The target was a FaeA-like protein from Yersinia, and the sequence used may represent a single domain of it. Its site was a largely helical surface, edged by strand and loop residues, that mixed charged, polar and nonpolar side chains.

Target sequence: MEEKLKKYDIRKSRILNVLKTMCSEYTVIEKSLLLPPVEVWPKTRDLADRCGESIYSARSLLIALENEGKIHCFHRRINNSLCWFVCTEEKEH

The starting design was a helical minibinder of 76 residues: SMRIMMYKGQMMEIMRQMKANAGDQDKLDVLDAEMDRTVKQMEAAAKTPREKRMASMIHGMFDREHTSFMRALAAQ

Predicted structure:
């Protein structure tokens, strides 16, 4: 019982780190400030598969991260699917 | 098609349970896994092209509902 919240936080951190890695692979190729087309953004299924999460549990974790301001979500209208990209670093002054 | 509607009913009940247990992350994790299994069973039961289109439409409907629920939960 005592570690339930820590397990959830660990799963959130893992999926965020996987997303960061996937996004950095795209960013290394891109030289401009432009984000890649949303068509190539990591999808929930891609993240779920890499993290050993079900699609539903991955979606739950990713929405929590979006609410914390750590990642962006794009809703693809055609197939009603979600794809994700990391936010730029938090504001620094 | 009767089987597809049976799975739709199960998915409706799972969503109801998620909403009733919004404050219990352990129960939500179990229900997320149960929803995933139920969707896979529904899609596996769809044999004809018509049944596959129906299953796909139902799957998309619950994806949207789950997303809406999780966003509302996270905003609290």
């Amino acid at each position: 019982m005592e570690e339930k919240l820590k397990k959830y936080d660990i799963r959130k951190s893992r999926i965020l780190n996987v997303l960061k890695t996937m996004c950095s692979e795209y960013t290394v190729i891109e030289k401009s400030l432009l984000l890649p087309p949303v068509e190539v953004w990591p999808k929930t299924r891609d993240l779920a598969d890499r993290c050993g999460e079900s699609i539903y549990s991955a979606r739950s974790l990713l929405i929590a991260l979006e609410n914390e301001g750590k990642i962006h979500c794009f809703h693809r209208r055609i197939n009603n699917s979600l794809c994700w990209f990391v936010c730029t670093e938090e504001k620094e002054h | 098609s009767m089987r597809i509607m049976m799975y739709k009913g199960q998915m409706m009940e799972i969503m109801r349970q998620m909403k009733a247990n919004a404050g219990d992350q352990d129960k939500l994790d179990v229900l997320d896994a149960e929803m995933d299994r139920t969707v896979k069973q529904m899609e596996a039961a769809a044999k004809t092209p018509r049944e596959k289109r129906m299953a796909s439409m139902i799957h998309g409907m619950f994806d949207r509902e789950h997303t809406s629920f999780m966003r509302a939960l996270a905003a609290q």

All structures here were modelled, and every effect on binding is a prediction that no experiment has tested.

The binder met the target with its second and third helices. Along the second, Gln25 lay against target Tyr8, while Asp26 and Asp29 formed salt bridges with target Lys4 and Arg11. Binder Asp32, Met35 and Val39 gathered around target Tyr56. From the third helix, Asp63 and His66 engaged target Tyr56 and Arg59, and Thr67, Met70 and Arg71 covered target Ile63. Each candidate carried one or more binder edits and was compared with the baseline, the best design up to that point.

The first candidate, Arg64Glu + His66Phe, had lower predicted affinity than the starting design. In the binder's third helix, Arg64 had rested on target Asn80, and His66 had packed against target Tyr56 and Arg59 while hydrogen bonding to the latter. Phenylalanine keeps a flat ring but cannot make that bond, and glutamate reverses the charge at position 64. The candidate could not be placed reliably on the target, so neither effect could be examined, and the starting design remained the baseline.

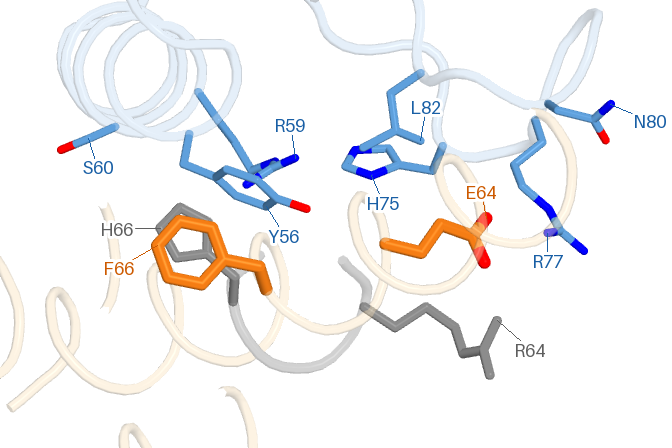
His66Phe and Arg64Glu near target Tyr56, Arg59 and Asn80, with old side chains in gray, new ones in orange and target residues in blue. Dashes in these pictures mark polar contacts in a single prediction; the text follows the consensus of the predictions, so the two can differ.

Met11Arg + Met70Ile + Arg71Lys was predicted to be deleterious. Binder Met11, in the first helix, had no persistent contact with the target. Met70 had lain across target Ser60 and Ile63, and Arg71 had combined packing on Ile63 with a salt bridge to target Glu66. Isoleucine is shorter and more rigid than methionine, and lysine keeps the charge of arginine without its broad guanidinium group. Either might have loosened the fit, but no dependable model of the complex emerged.

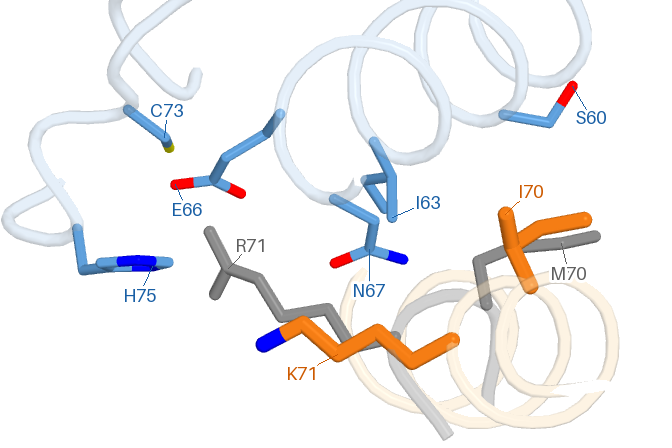
Arg71Lys and Met70Ile beside target Ser60, Ile63 and Glu66.

With Asp29Trp + Asp32Leu + Met35Ile, all in the second helix, the modelled interface deteriorated. The hydrophobic replacements at binder positions 29 and 32 could supply neither the salt bridge to target Arg11 nor the hydrogen bond to target Ser60, and the branched isoleucine replaced a flexible contact with target Tyr56. The binding arrangement became uncertain. Trading polar partners for nonpolar bulk was a plausible cause, although the edits were not separated.

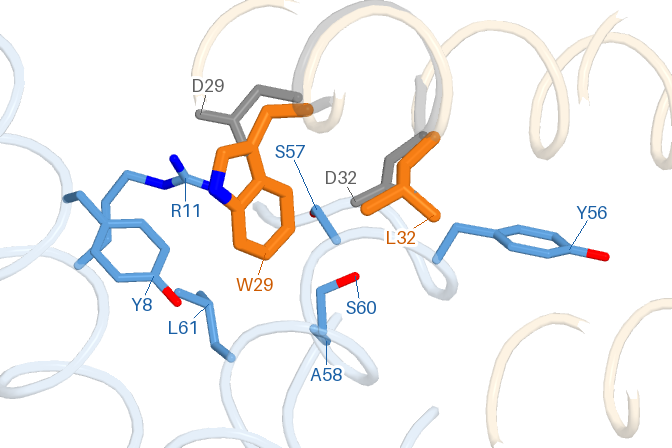
Asp29Trp and Asp32Leu, overlaid on the earlier design's pose, near target Arg11, Tyr56, Ser57 and Ser60.

Gln25Ser on its own brought a predicted loss. The binder's glutamine had packed against the ring of target Tyr8, which the much shorter serine would probably struggle to reach. Serine also favors a helix less. With no trustworthy placement for this candidate, both explanations remained inferences.

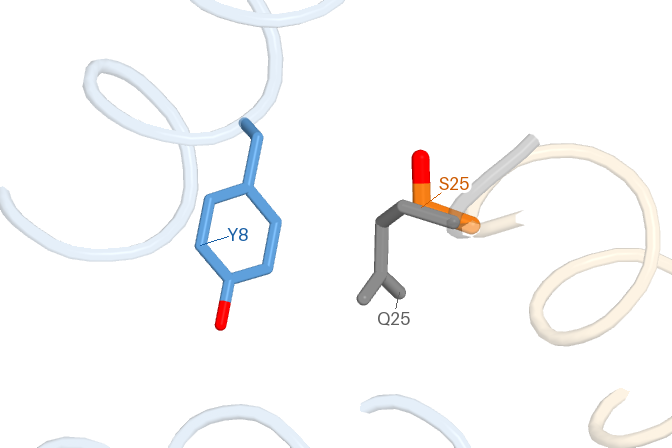
Gln25Ser next to target Tyr8.

For His59Lys, in the third helix, predicted affinity was higher. The binder's histidine had only grazed target Tyr56, and the lysine lay near target Arg45, a pairing of like charges that would ordinarily be unfavorable. The contacts therefore did not explain the gain. Lys59 was carried into the new baseline.

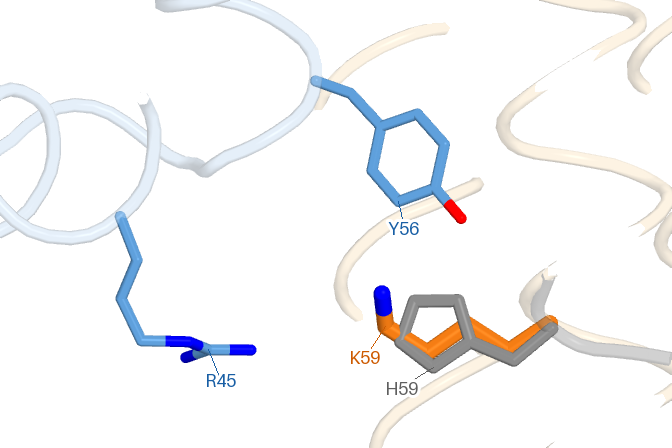
His59Lys with target Arg45 and Tyr56.

Asp36Glu + His66Phe produced a large predicted loss. Binder Asp36, in the second helix, had touched Ser54 in a target loop, and glutamate kept its charge while adding a methylene group. Phenylalanine again removed the means of hydrogen bonding from position 66 to target Arg59. The complex was too uncertain to show what either new side chain did.

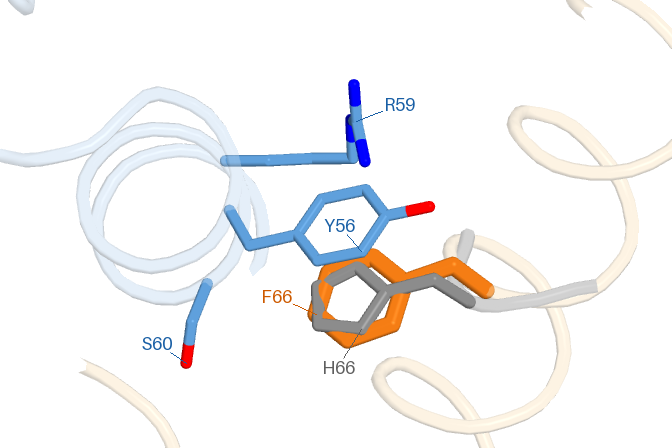
His66Phe near target Tyr56, Arg59 and Ser60.

His66Phe alone was also predicted to be strongly deleterious, and it left the binder without a well-defined position. This edit was thus enough to cause a large loss without Asp36Glu. In this baseline, a nonpolar ring apparently could not make up for the histidine's combination of packing and hydrogen bonding at target Tyr56 and Arg59.

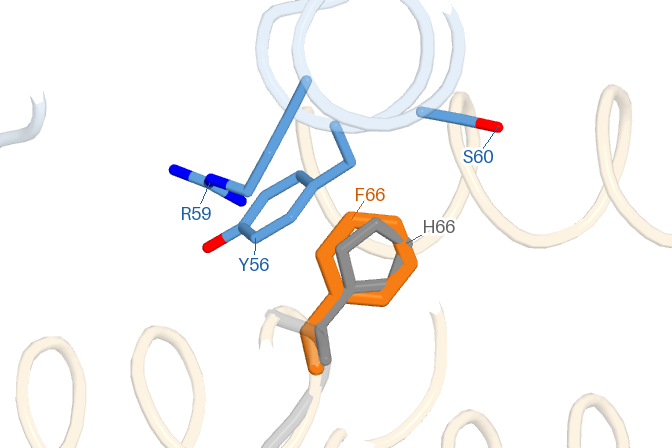
The single edit His66Phe among target Tyr56, Arg59 and Ser60.

Asp32Asn + Arg64Asp + His66Phe gave a predicted gain. Binder Asn32 kept the packing on target Tyr56 and Ser57, but its hydrogen bond went to Ser57 instead of Ser60. Asp64 hydrogen bonded to target Asn80, where arginine had merely packed. Phe66 lay against target Tyr56 and Arg59 without the histidine's hydrogen bond. Elsewhere in the binder, the backbone of Gly60 gained a hydrogen bond to target Asn80, and Phe62 came to rest on Tyr56.

The phenylalanine that had been costly alone was therefore accommodated in this company. The rearranged polar contacts may have seated the helices in a way that suited it, although no single edit could be credited. All three entered the baseline.

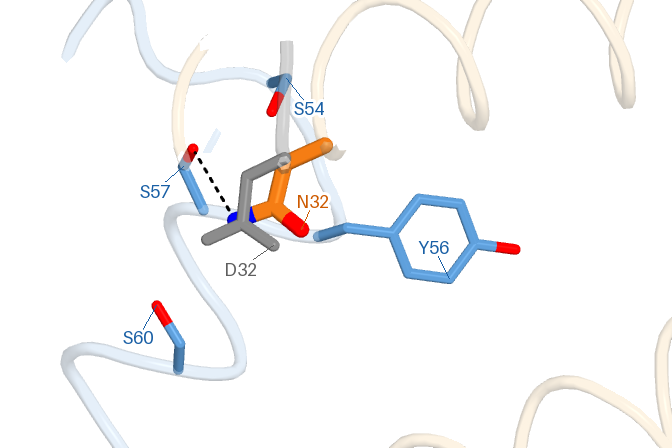
Asp32Asn beside target Tyr56, Ser57 and Ser60.

Predicted affinity fell sharply with Asp36Pro + Lys59Arg + Phe62Ala. Binder Asp36 by then packed on target Ile55 and Tyr56, and a proline there, lacking a backbone amide hydrogen, was likely to distort the second helix. Alanine removed the ring that Phe62 had set against Tyr56, while arginine conserved the charge of a residue that scarcely reached that tyrosine. No convincing complex was obtained to distinguish these effects.

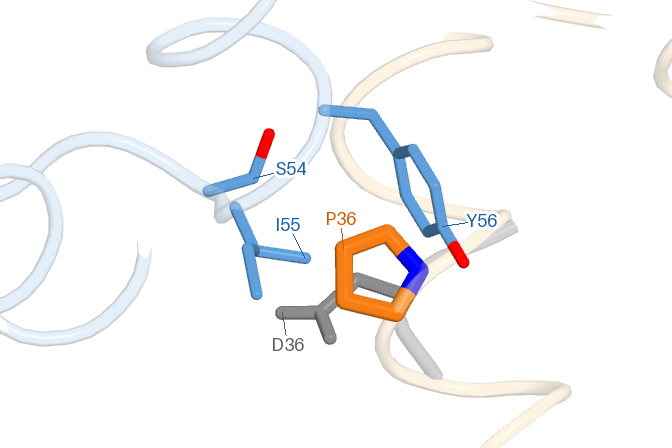
Asp36Pro, superimposed on the earlier design's pose, near target Ser54, Ile55 and Tyr56.

The next candidate, Ala33Arg + Ala74Lys, was predicted to bind much more weakly. Binder Ala33 had only brushed target Ser54, whereas Ala74, near the end of the third helix, had sat against target Asn67 with a backbone hydrogen bond. Long cationic side chains might have crowded that close approach or been repelled by the site's basic residues, but the placement was too doubtful to tell.

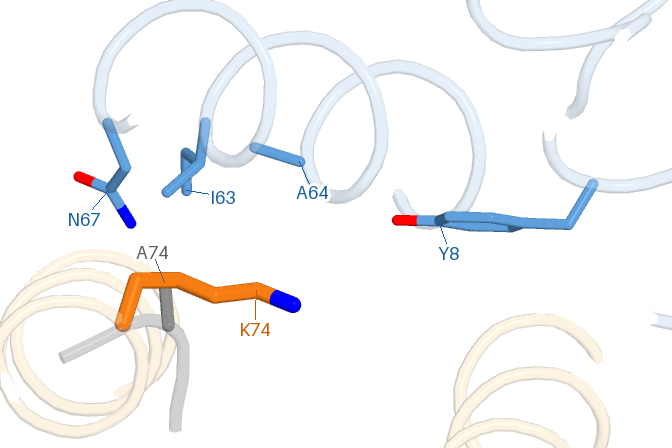
Ala74Lys near target Ile63, Ala64 and Asn67.

The modelled interface improved with Asp36Glu + Thr48Ser + Ala72Lys. Binder Glu36 retained the packing on target Ile55 and Tyr56, extended it to Ser54, and hydrogen bonded to the backbone of Ile55. Binder Asp63 also gained packing on Tyr56, while Phe62 lost it. Position 48, in a loop, and position 72, in the third helix, made no lasting target contact before or after. The longer reach of glutamate was the most direct explanation, although it was not isolated, and all three edits were kept.

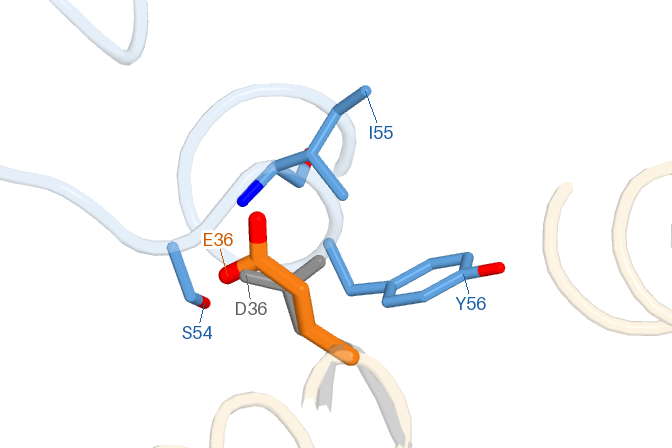
Asp36Glu with target Ser54, Ile55 and Tyr56.

Thr67Glu caused the modelled interface to deteriorate markedly. In the baseline, binder Thr67 hydrogen bonded to target Arg59. The glutamate instead formed a salt bridge with target Arg77 and packed on target Leu82. At the same time, binder Asp63 lost its packing on target Tyr56, and binder Lys59 came close to the like charge of target Arg59. The new ion pair seemed to have been gained at the expense of the fit at the center of the site.

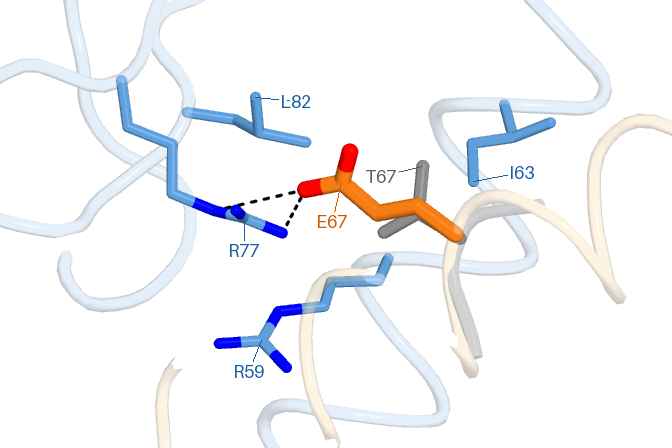
Thr67Glu among target Arg59, Ile63, Arg77 and Leu82.

A large predicted loss followed Met35Glu, and the binder no longer adopted a credible pose. Met35 had offered a flexible nonpolar surface to target Tyr56. A carboxylate there would probably have had to shed water without a compensating charge. The earlier candidate containing Ile35 had also lost ground, though alongside other edits, so hydrophobicity alone could not be assumed to suffice.

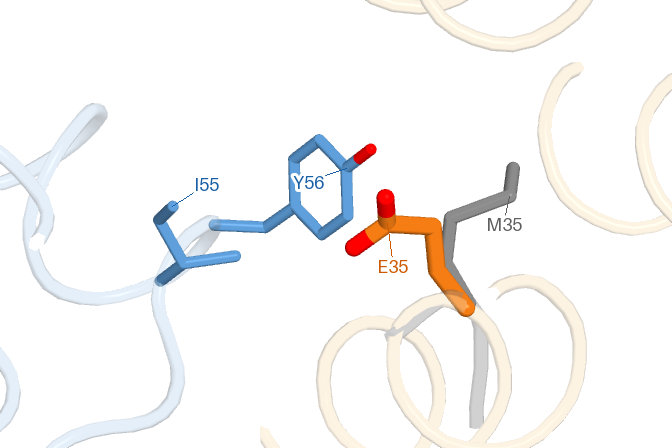
Met35Glu, laid over the earlier design's pose, beside target Ile55 and Tyr56.

For Asp26Glu + Val39Asp + Asp63Arg, predicted affinity was far lower. Binder Asp63 had packed on target Tyr56 and Arg59, with a hydrogen bond to the former and a salt bridge to the latter. Arginine would turn that attraction into repulsion, making it the likeliest cause. However, the other edits lengthened the acidic partner of target Lys4 and put a charge at the margin of Tyr56, and the poorly defined complex could not rule them out.

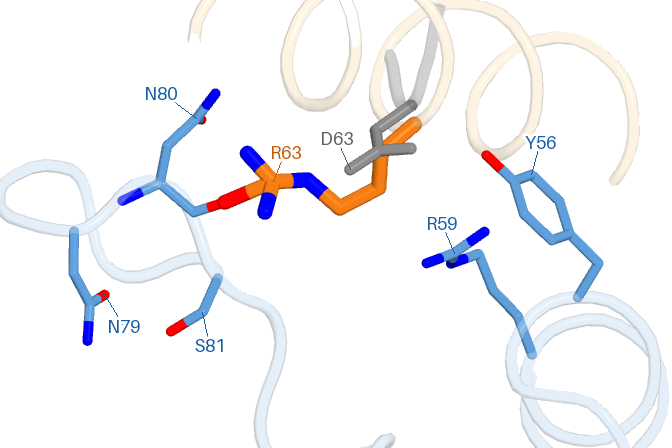
Asp63Arg near target Tyr56, Arg59 and Asn80.

Asp63Phe + Asp64Trp was predicted to be highly deleterious. These neighboring binder aspartates had provided polar links to target Tyr56, Arg59 and Asn80, and the bulky aromatic replacements yielded no reliable complex. Both candidates that gave up Asp63 had thus fared badly, consistent with a need for a compact acid there, though neither changed it alone.

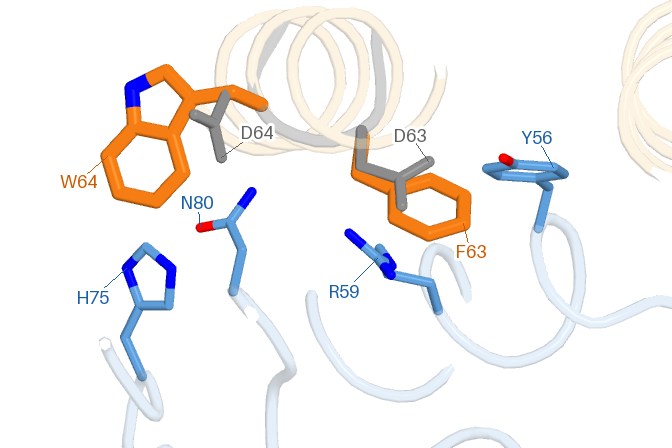
Asp63Phe and Asp64Trp, placed on the earlier design's pose, near target Tyr56, Arg59 and Asn80.

Met18Ile + Ala33Leu was predicted to be beneficial. Binder Leu33 packed on target Ser54, which alanine had hardly reached, and binder Thr67 regained contact with target Ile63. Position 18, in the first helix, stayed out of steady contact with the target. Leucine plausibly filled spare room without the charge that arginine had brought to position 33, although an indirect contribution from Ile18 remained possible. Both edits were retained.

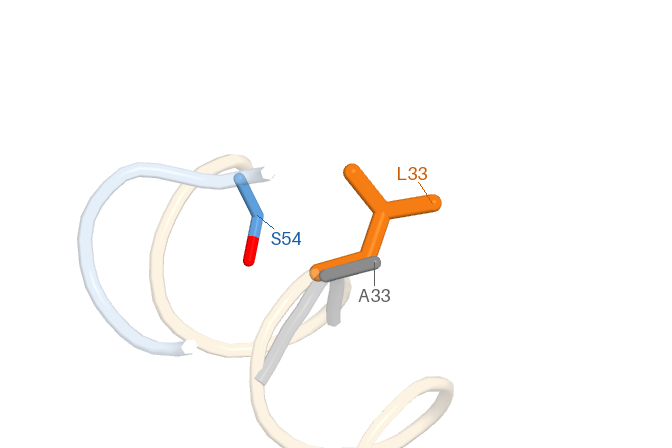
Ala33Leu next to target Ser54.

This candidate was the best design overall, with a confidently modelled interface and much higher predicted affinity than the starting design. It carried Met18Ile + Asp32Asn + Ala33Leu + Asp36Glu + Thr48Ser + His59Lys + Arg64Asp + His66Phe + Ala72Lys.

Final sequence: SMRIMMYKGQMMEIMRQIKANAGDQDKLDVLNLEMERTVKQMEAAAKSPREKRMASMIKGMFDDEFTSFMRKLAAQ

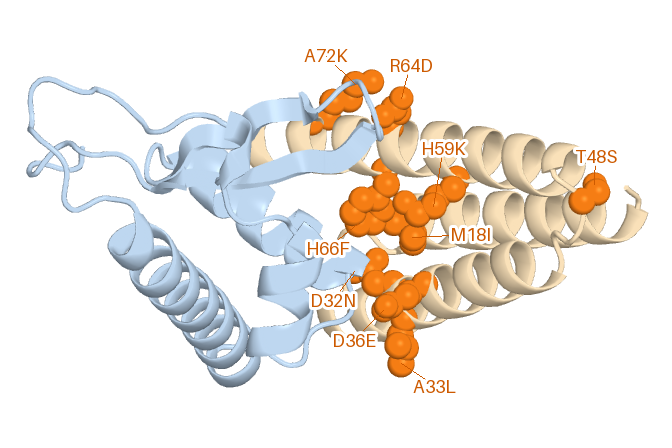
The whole final complex, with the target in pale blue, the binder in pale orange and side chains that differ from the start as orange spheres.

The predictions favored a binder that enclosed target Tyr56 and Arg59, using nonpolar Met35, acidic Asp63 and a small hydrogen-bonding Thr67. Phe66 suited this center only in candidates that also had Asn32 and Asp64, although the bond from Asp64 to target Asn80 did not persist in the final model. Beside target Ser54 and Ile55, the favored designs had the longer side chains of Leu33 and Glu36. At one end of the site they kept Gln25 against target Tyr8 and acids at positions 26 and 29 facing target Lys4 and Arg11. At the other they kept Met70 and Arg71 over target Ile63, with the arginine paired to target Glu66, and a small Ala74 against target Asn67.

The clearest things to avoid, each a predicted loss on its own, were serine at binder position 25, glutamate at 35 or 67, and Phe66 without its accompanying edits. Combined edits also argued, less directly, against proline in the second helix, long cationic residues at 33 and 74, and replacing the binder's interfacial aspartates with hydrophobic or positively charged side chains.